The target was a DUF4242 domain-containing protein from Pseudomonadota, possibly a single domain of it, and the starting design was a minibinder of 64 residues.

Target sequence: MNNYIVTHTFKSKEAKEAFAKAGEGISEEEQIQSMTGENAACQMSWETPGDSLTMFCYWKAKSPDDVNTMLADYNEFFEPHQFELTNEPIKFTA

Starting design: SNESLAQLERKAKFYRGKLKRLRKGYKEAVADGNKELAEIFKKAIERAERKLAETLALMKIKMQ

Backbone model:
């Protein structure tokens, strides 16, 4: 398993809005299950406020293709995802 | 794929929920006259409908 920071870029502000509507009312359990598979699992996600078209996610995955497979249902909302291979995260407490 | 019947049932429930939300968003976008947003919802609905149909077909095979 490798670590990836993944940048998702919405195709437009309308795509960002539609993505948010698609996720309204999804239970936490359903969301976790949809983002957890044998070959890729989302560990953390950051949405951006306002007019920004980016989302950032931390994934543990065998490859970028495995993340793309997990996210194929969302292809209509996003430009091709951008991947950065990283080392293990360093977590700091307040 | 080698998904179990239980996994397929959860997937079908997931896509049914997604379709309800997308259809609501589509109706609101049309009512607001937002054609760009409505077209995005329409494409997302069509994809989710295909995924649900595929899931239901696999469930029928597993139940035979």
């Amino acid at each position: 398993m490798n670590n990836y920071i993944v940048t998702h870029t919405f195709k437009s502000k309308e795509a960002k809005e539609a993505f948010a509507k698609a996720g309204e009312g999804i239970s936490e359990e359903e969301q976790i299950q949809s983002m957890t598979g044998e070959n890729a699992a989302c560990q953390m996600s950051w949405e951006t406020p306002g007019d920004s078209l980016t989302m950032f996610c931390y994934w543990k995955a065998k490859s970028p293709d495995d993340v793309n497979t997990m996210l194929a249902d969302y292809n209509e909302f996003f430009e091709p995802h951008q991947f950065e291979l990283t080392n293990e995260p360093i977590k700091f407490t307040a | 794929s080698n998904e179990s019947l239980a996994q397929l049932e959860r997937k079908a429930k997931f896509y049914r929920g997604k379709l309800k939300r997308l259809r609501k968003g589509y109706k609101e976008a049309v009512a607001d006259g937002n054609k760009e947003l409505a077209e995005i919802f329409k494409k997302a609905i069509e994809r989710a409908e295909r995924k649900l149909a595929e899931t239901l077909a696999l469930m029928k095979i597993k139940m035979q």

All structures and binding effects described here were computed, so experiments might show something different.

The starting design lay against the target with two helices. On binder helix 1, Phe14 rested on target Ser34, and Tyr15 packed against and hydrogen-bonded to target Asp73. Binder Arg21 hydrogen-bonded to the target backbone at Ala22 and Glu24 while lying against target Glu24 and Ile26. Further along, binder Leu22 touched target Ala22, and binder Glu28 formed a salt bridge with target Lys21.

On binder helix 2, Glu36, Leu37, Ile40 and Phe41 covered a helical face of the target made of Glu14, Ala15, Ala18 and Lys21, with Ile40 also reaching target Phe77. Binder Ala44 sat against target Glu76 and Phe77, and binder Arg47 lay along target Asp73 and hydrogen-bonded to the backbone of target Ala72. Each trial mutated the parent sequence, meaning the best design up to that point, and was compared with it.

## Trial 1: Glu28Tyr

Relative to the parent sequence, Glu28Tyr was predicted to disfavor complex formation with the target. The glutamate, on binder helix 1, had paired with target Lys21, and the tyrosine variant could not be placed reliably on the target. A neutral aromatic ring cannot form that salt bridge, which was a plausible reason for the loss. The parent sequence kept Glu28.

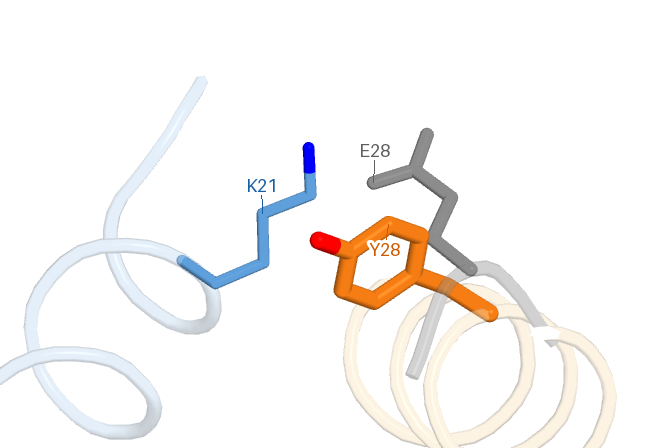
Glu28Tyr beside target Lys21, with the old side chain in gray, the new one in orange and the target residue in blue. These views use one predicted model apiece and draw its polar contacts as dashes; the description keeps to bonds found in a majority of the models.

## Trial 2: Ile40Phe

Carrying Ile40Phe, the binder was impaired in predicted binding compared with the parent sequence. Ile40, on binder helix 2, had fitted among target Glu14, Ala15 and Phe77, bridging two stretches of the target chain. The variant's binding mode was uncertain, so its contacts could not be read. Phenylalanine is also hydrophobic, which suggested that the trouble lay in its size or flat shape. The mutation was dropped.

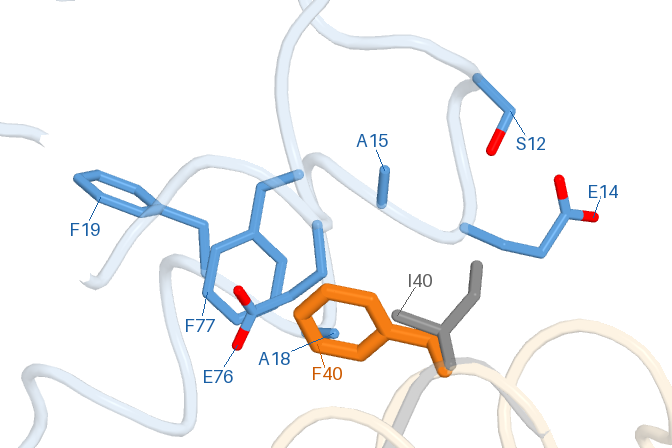
Ile40Phe, overlaid on the parent's pose, among target residues including Glu14, Ala15, Ala18 and Phe77.

## Trial 3: Glu28Asn

Glu28Asn was expected to weaken binding. It removed the charge that had paired with target Lys21, and no dependable arrangement of the complex emerged. A small polar amide had now fared worse than glutamate, as had a large ring, so the missing negative charge seemed a likelier cause than bulk. Binder Glu28 stayed.

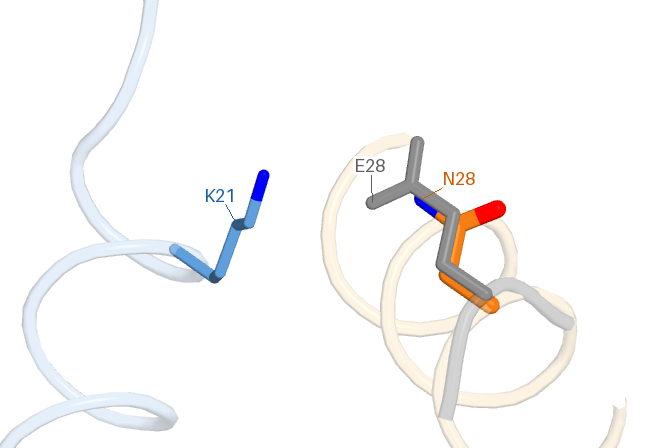
Glu28Asn next to target Lys21.

## Trial 4: Arg47Phe

With Arg47Phe, recognition of the target was predicted to continue about unaltered. On binder helix 2, phenylalanine gave up the arginine's hydrogen bond to the backbone of target Ala72 but still lay against target Asp73. Elsewhere, binder Lys18 gained a hydrogen bond to the backbone of target Asp73, and binder Phe14 left target Ser34. Either these changes offset each other or none mattered much. The parent sequence was retained.

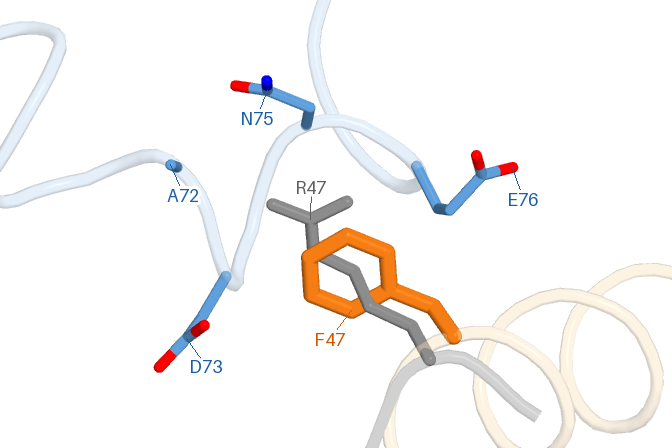
Arg47Phe with target Ala72, Asp73, Asn75 and Glu76.

## Trial 5: Ala44Glu

In the Ala44Glu variant, the binder's modelled hold on the target was essentially unchanged. The alanine, on helix 2, had touched target Glu76 and Phe77, whereas the glutamate touched only Phe77. Binder Ile40 lost its contact with target Phe77, and binder Phe14 came away from target Ser34. The position apparently had room for a longer, charged side chain but drew no benefit from it, and the mutation was not kept.

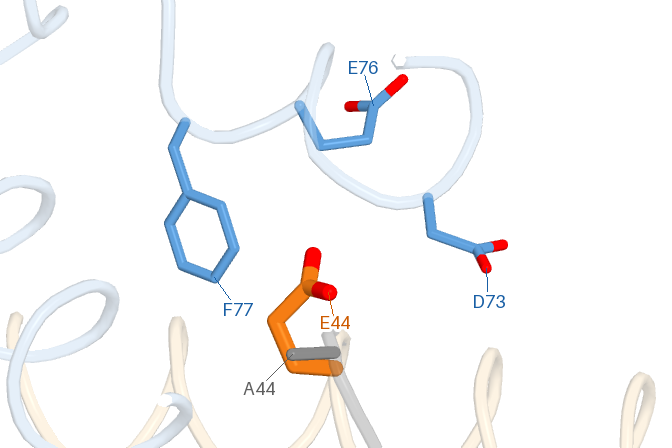
Ala44Glu with target Asp73, Glu76 and Phe77.

## Trial 6: Leu22Ala

In terms of predicted binding, Leu22Ala was a step backward from the parent sequence. Leu22, on binder helix 1, had rested on the target's Ala22, and shortening it left the placement of the binder in doubt. A target alanine offers only a methyl group, so the binder probably needed a longer nonpolar side chain to reach and bury it. The leucine may also have supported the binder's own fold. It was retained.

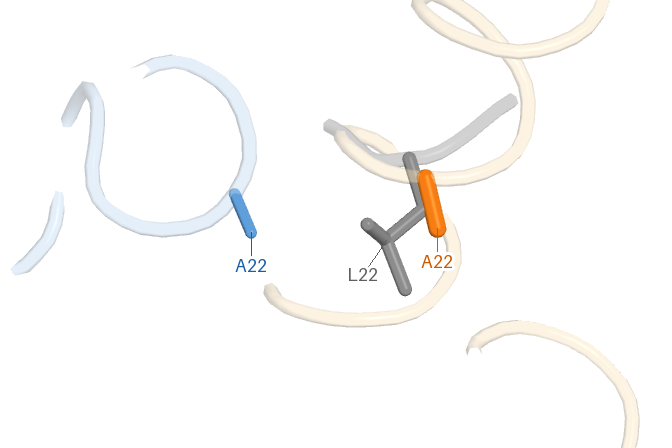
Binder mutation Leu22Ala opposite the target's Ala22.

## Trial 7: Ile40Tyr

Relative to the parent sequence, Ile40Tyr seemed in the predictions to disfavor complex formation. The isoleucine's fit against target Glu14, Ala15 and Phe77 gave way to a complex too uncertain to interpret. Both aromatic replacements had now lost ground, with or without a hydroxyl group, which pointed to a space better suited to a compact, branched side chain. Binder Ile40 remained.

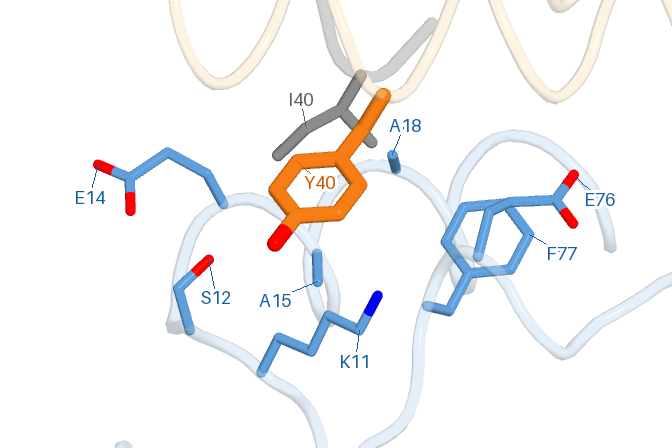
Ile40Tyr among target residues including Glu14, Ala15, Glu76 and Phe77.

## Trial 8: Lys51Asn

Carrying Lys51Asn, the binder was about level with the parent sequence in computed binding. The lysine, on helix 2, had only grazed target Asp73, and the asparagine formed a hydrogen bond to it. Polar groups must give up bonds to water in order to pair with each other, which may explain why the new bond brought no clear gain. The mutation was not carried forward.

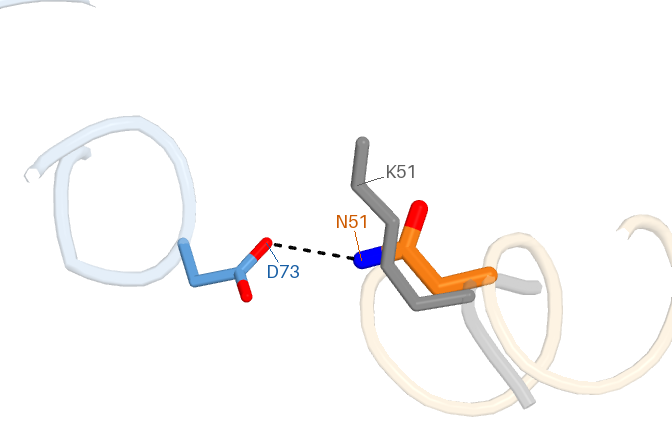
Lys51Asn beside target Asp73.

## Trial 9: Arg47Leu

Arg47Leu was expected to leave binding much as it was. Like phenylalanine before it, leucine stayed against target Asp73 and lost the hydrogen bond to the backbone of target Ala72. This time no new bond appeared elsewhere, suggesting that the arginine's hydrogen bond and charge had contributed little. The parent sequence stood.

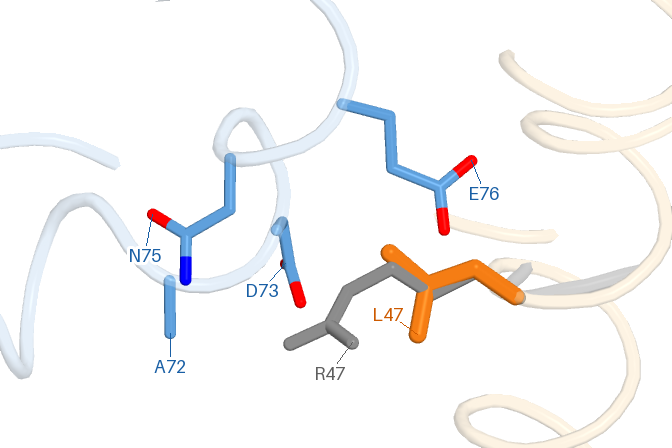
Arg47Leu with target Ala72, Asp73, Asn75 and Glu76.

## Trial 10: Leu37Asn

With Leu37Asn, recognition of the target was predicted to deteriorate. Leu37, on binder helix 2, had covered target Glu14 and Ala18, and the variant gave no trustworthy picture of the complex. Asparagine is not far from leucine in size, but its amide is costly to bury against an alanine methyl group. The loss of nonpolar packing was therefore a likely cause, and the leucine was kept.

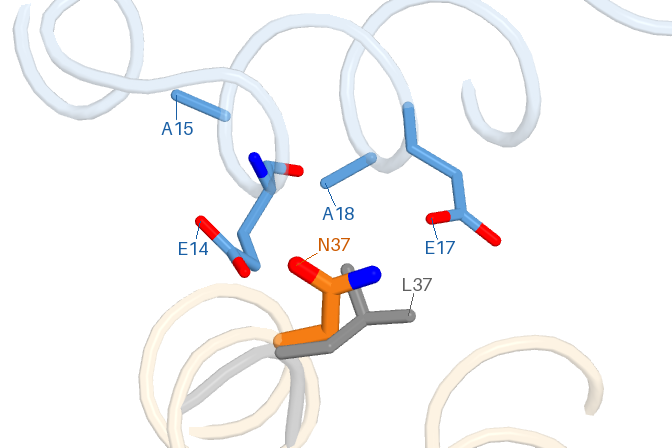
Leu37Asn, overlaid on the parent's pose, with target Glu14, Ala15, Glu17 and Ala18.

## Trial 11: Lys18Phe

In the Lys18Phe variant, the binder's predicted hold on the target was far stronger. The lysine, on helix 1, had made only glancing contact with target Asp73 and Tyr74. The phenylalanine settled against target Ala22 and Tyr74, plausibly burying a nonpolar patch that a flexible, charged side chain had served poorly.

The surrounding contacts shifted too. Binder Arg21 came to lie against target Ala22 and gave up its packing and backbone hydrogen bond at target Glu24. Binder Lys43 reached target Glu76, binder Arg47 formed a salt bridge with target Asp73, and binder Phe14 left target Ser34. This variant became the parent sequence.

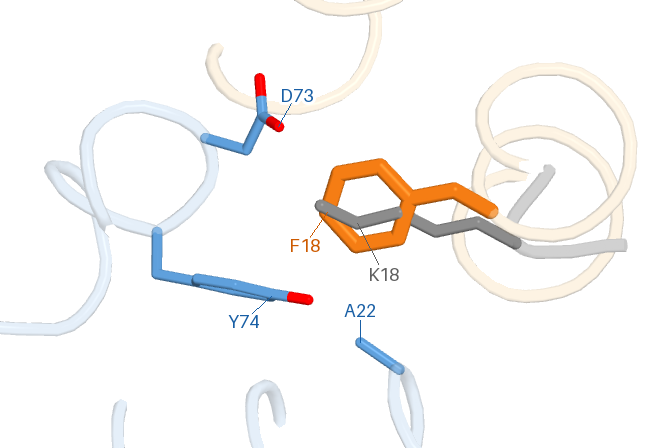
Lys18Phe with target Ala22, Asp73 and Tyr74.

## Trial 12: Arg47Ala

In terms of computed binding, Arg47Ala was neither a clear gain nor a clear loss relative to the new parent sequence. The salt bridge with target Asp73 disappeared, and the alanine merely brushed target Glu76. Aromatic, aliphatic and very small replacements had all been tolerated here, so the position appeared to contribute little despite its attractive contacts. The mutation was not adopted.

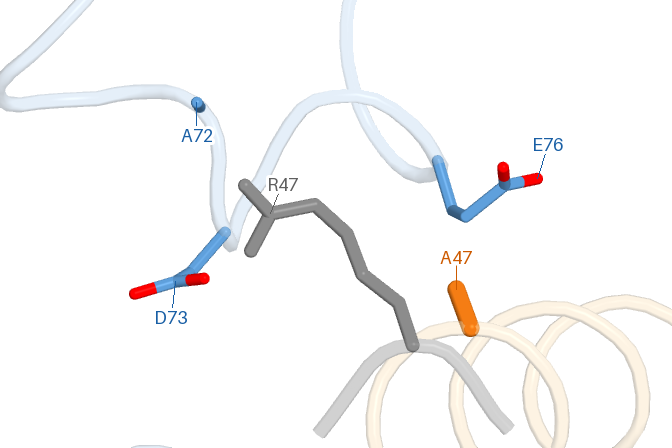
Arg47Ala with target Ala72, Asp73 and Glu76.

## Trial 13: Phe18Ile

Relative to the parent sequence, Phe18Ile was predicted to leave complex formation largely unaffected. Isoleucine kept the contact with target Ala22 but not the one with target Tyr74. Meanwhile, binder Arg21 and Leu22 gained packing on target Glu24 and Ala22, respectively, binder Arg47 hydrogen-bonded to the backbone of target Ala72, and binder Lys43 left target Glu76. Hydrophobic character at binder position 18 thus seemed more important than an aromatic ring. Phe18 stayed in the parent sequence.

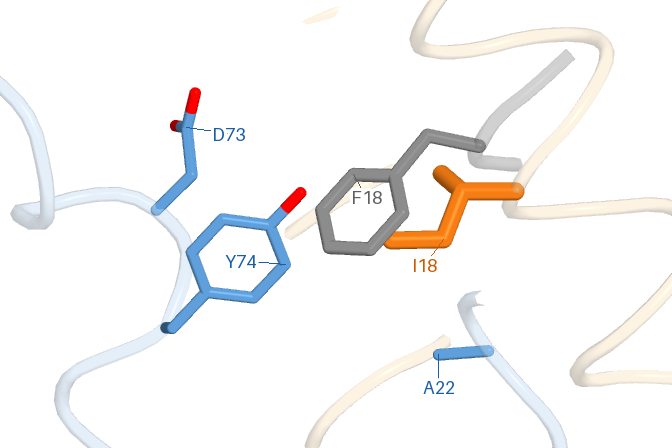
Phe18Ile with target Ala22, Asp73 and Tyr74.

## Trial 14: Glu36Lys

Carrying Glu36Lys, the binder was improved in predicted binding over the parent sequence. The glutamate, on helix 2, had lain against target Glu14, bringing two negative charges close together. Lysine preserved the packing and formed a salt bridge with the same residue. Turning a repulsion into an attraction was the most likely source of the gain, and the mutation joined Lys18Phe in the parent sequence.

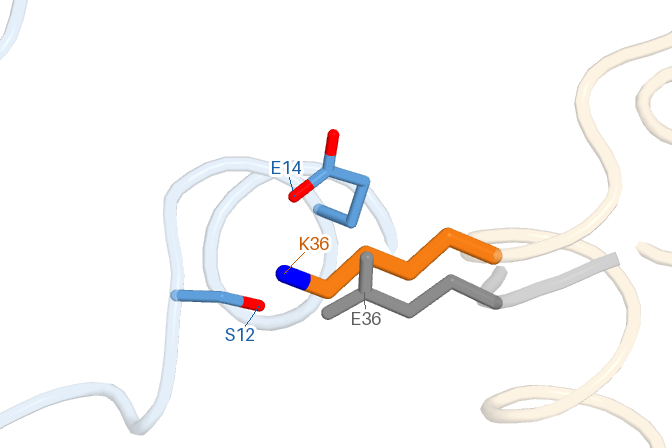
Glu36Lys with target Ser12 and Glu14.

## Trial 15: Arg21Ile

Arg21Ile was expected to weaken binding greatly. The arginine, on binder helix 1, had hydrogen-bonded to the backbone of target Ala22 and lain against target Ala22 and Ile26, where a target helix ends in a loop. Isoleucine touched target Ala22 and Gly25 but lost both the hydrogen bond and the reach to Ile26. Backbone carbonyls near a helix end often lack partners, so a long, positively charged hydrogen-bond donor probably suited this spot. The mutation was rejected.

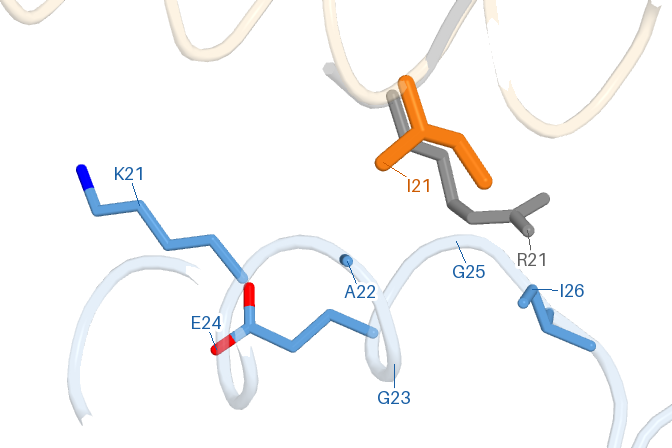
Binder mutation Arg21Ile beside the target stretch from Lys21 to Ile26.

## Trial 16: Phe41Leu

With Phe41Leu, recognition of the target was predicted to improve. The phenylalanine, on binder helix 2, had touched target Ala18 and Lys21, while the leucine touched only Ala18. On binder helix 1, however, Arg21 gained contact with target Gly23, Leu22 with target Ala22, and Lys24 formed a salt bridge with target Glu24. Binder Lys43 and Ala44 came away from target Glu76. The smaller side chain may have let helix 1 settle closer to the target. The mutation was kept.

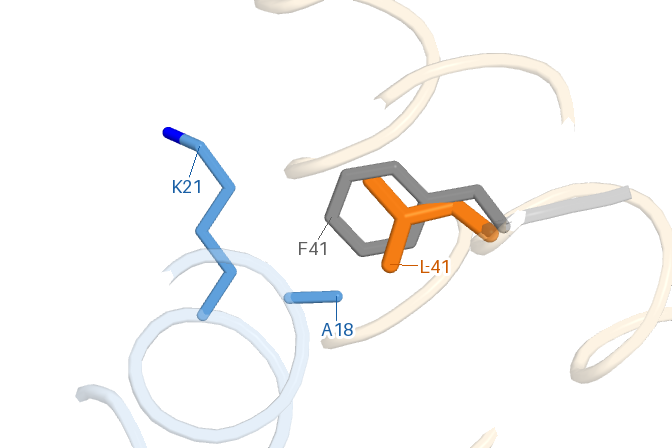
Phe41Leu with target Ala18 and Lys21.

## The final design

The best design combined Lys18Phe, Glu36Lys and Phe41Leu. It was predicted to bind far better than the starting design, and its interface was modelled with confidence.

Final sequence: SNESLAQLERKAKFYRGFLKRLRKGYKEAVADGNKKLAEILKKAIERAERKLAETLALMKIKMQ

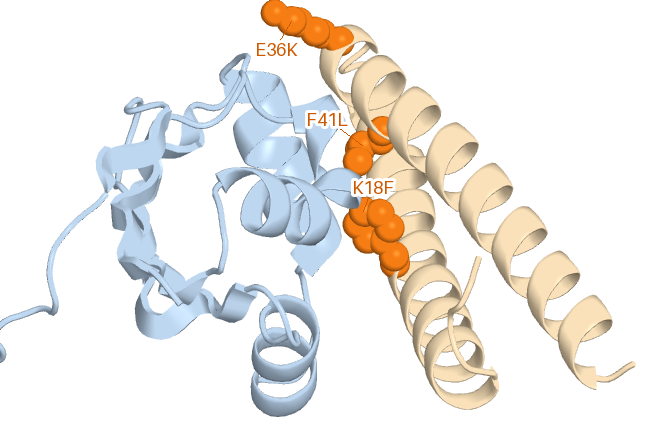
The whole final complex, with the target in pale blue, the binder in pale orange and the side chains changed by Lys18Phe, Glu36Lys and Phe41Leu as orange spheres.

## What the target wanted from a binder

The predictions favored a nonpolar core over target Ala15, Ala18, Ala22, Tyr74 and Phe77. On the binder, that meant phenylalanine or isoleucine at position 18, leucine at 22 and 37, isoleucine at 40, and leucine in preference to phenylalanine at 41. Around this core they favored binder Arg21 reaching the target backbone at Ala22, and complementary charges, with binder Glu28 facing target Lys21 and binder Lys36 facing target Glu14.

Binder positions 44, 47 and 51 were largely indifferent to the replacements tried, even when a hydrogen bond or salt bridge came or went. The binder features to avoid, according to the predictions, were an aromatic ring at 40, a very short side chain at 22, a polar one at 18 or 37, loss of the negative charge at 28, a negative charge at 36, and especially a short hydrophobic residue in place of Arg21.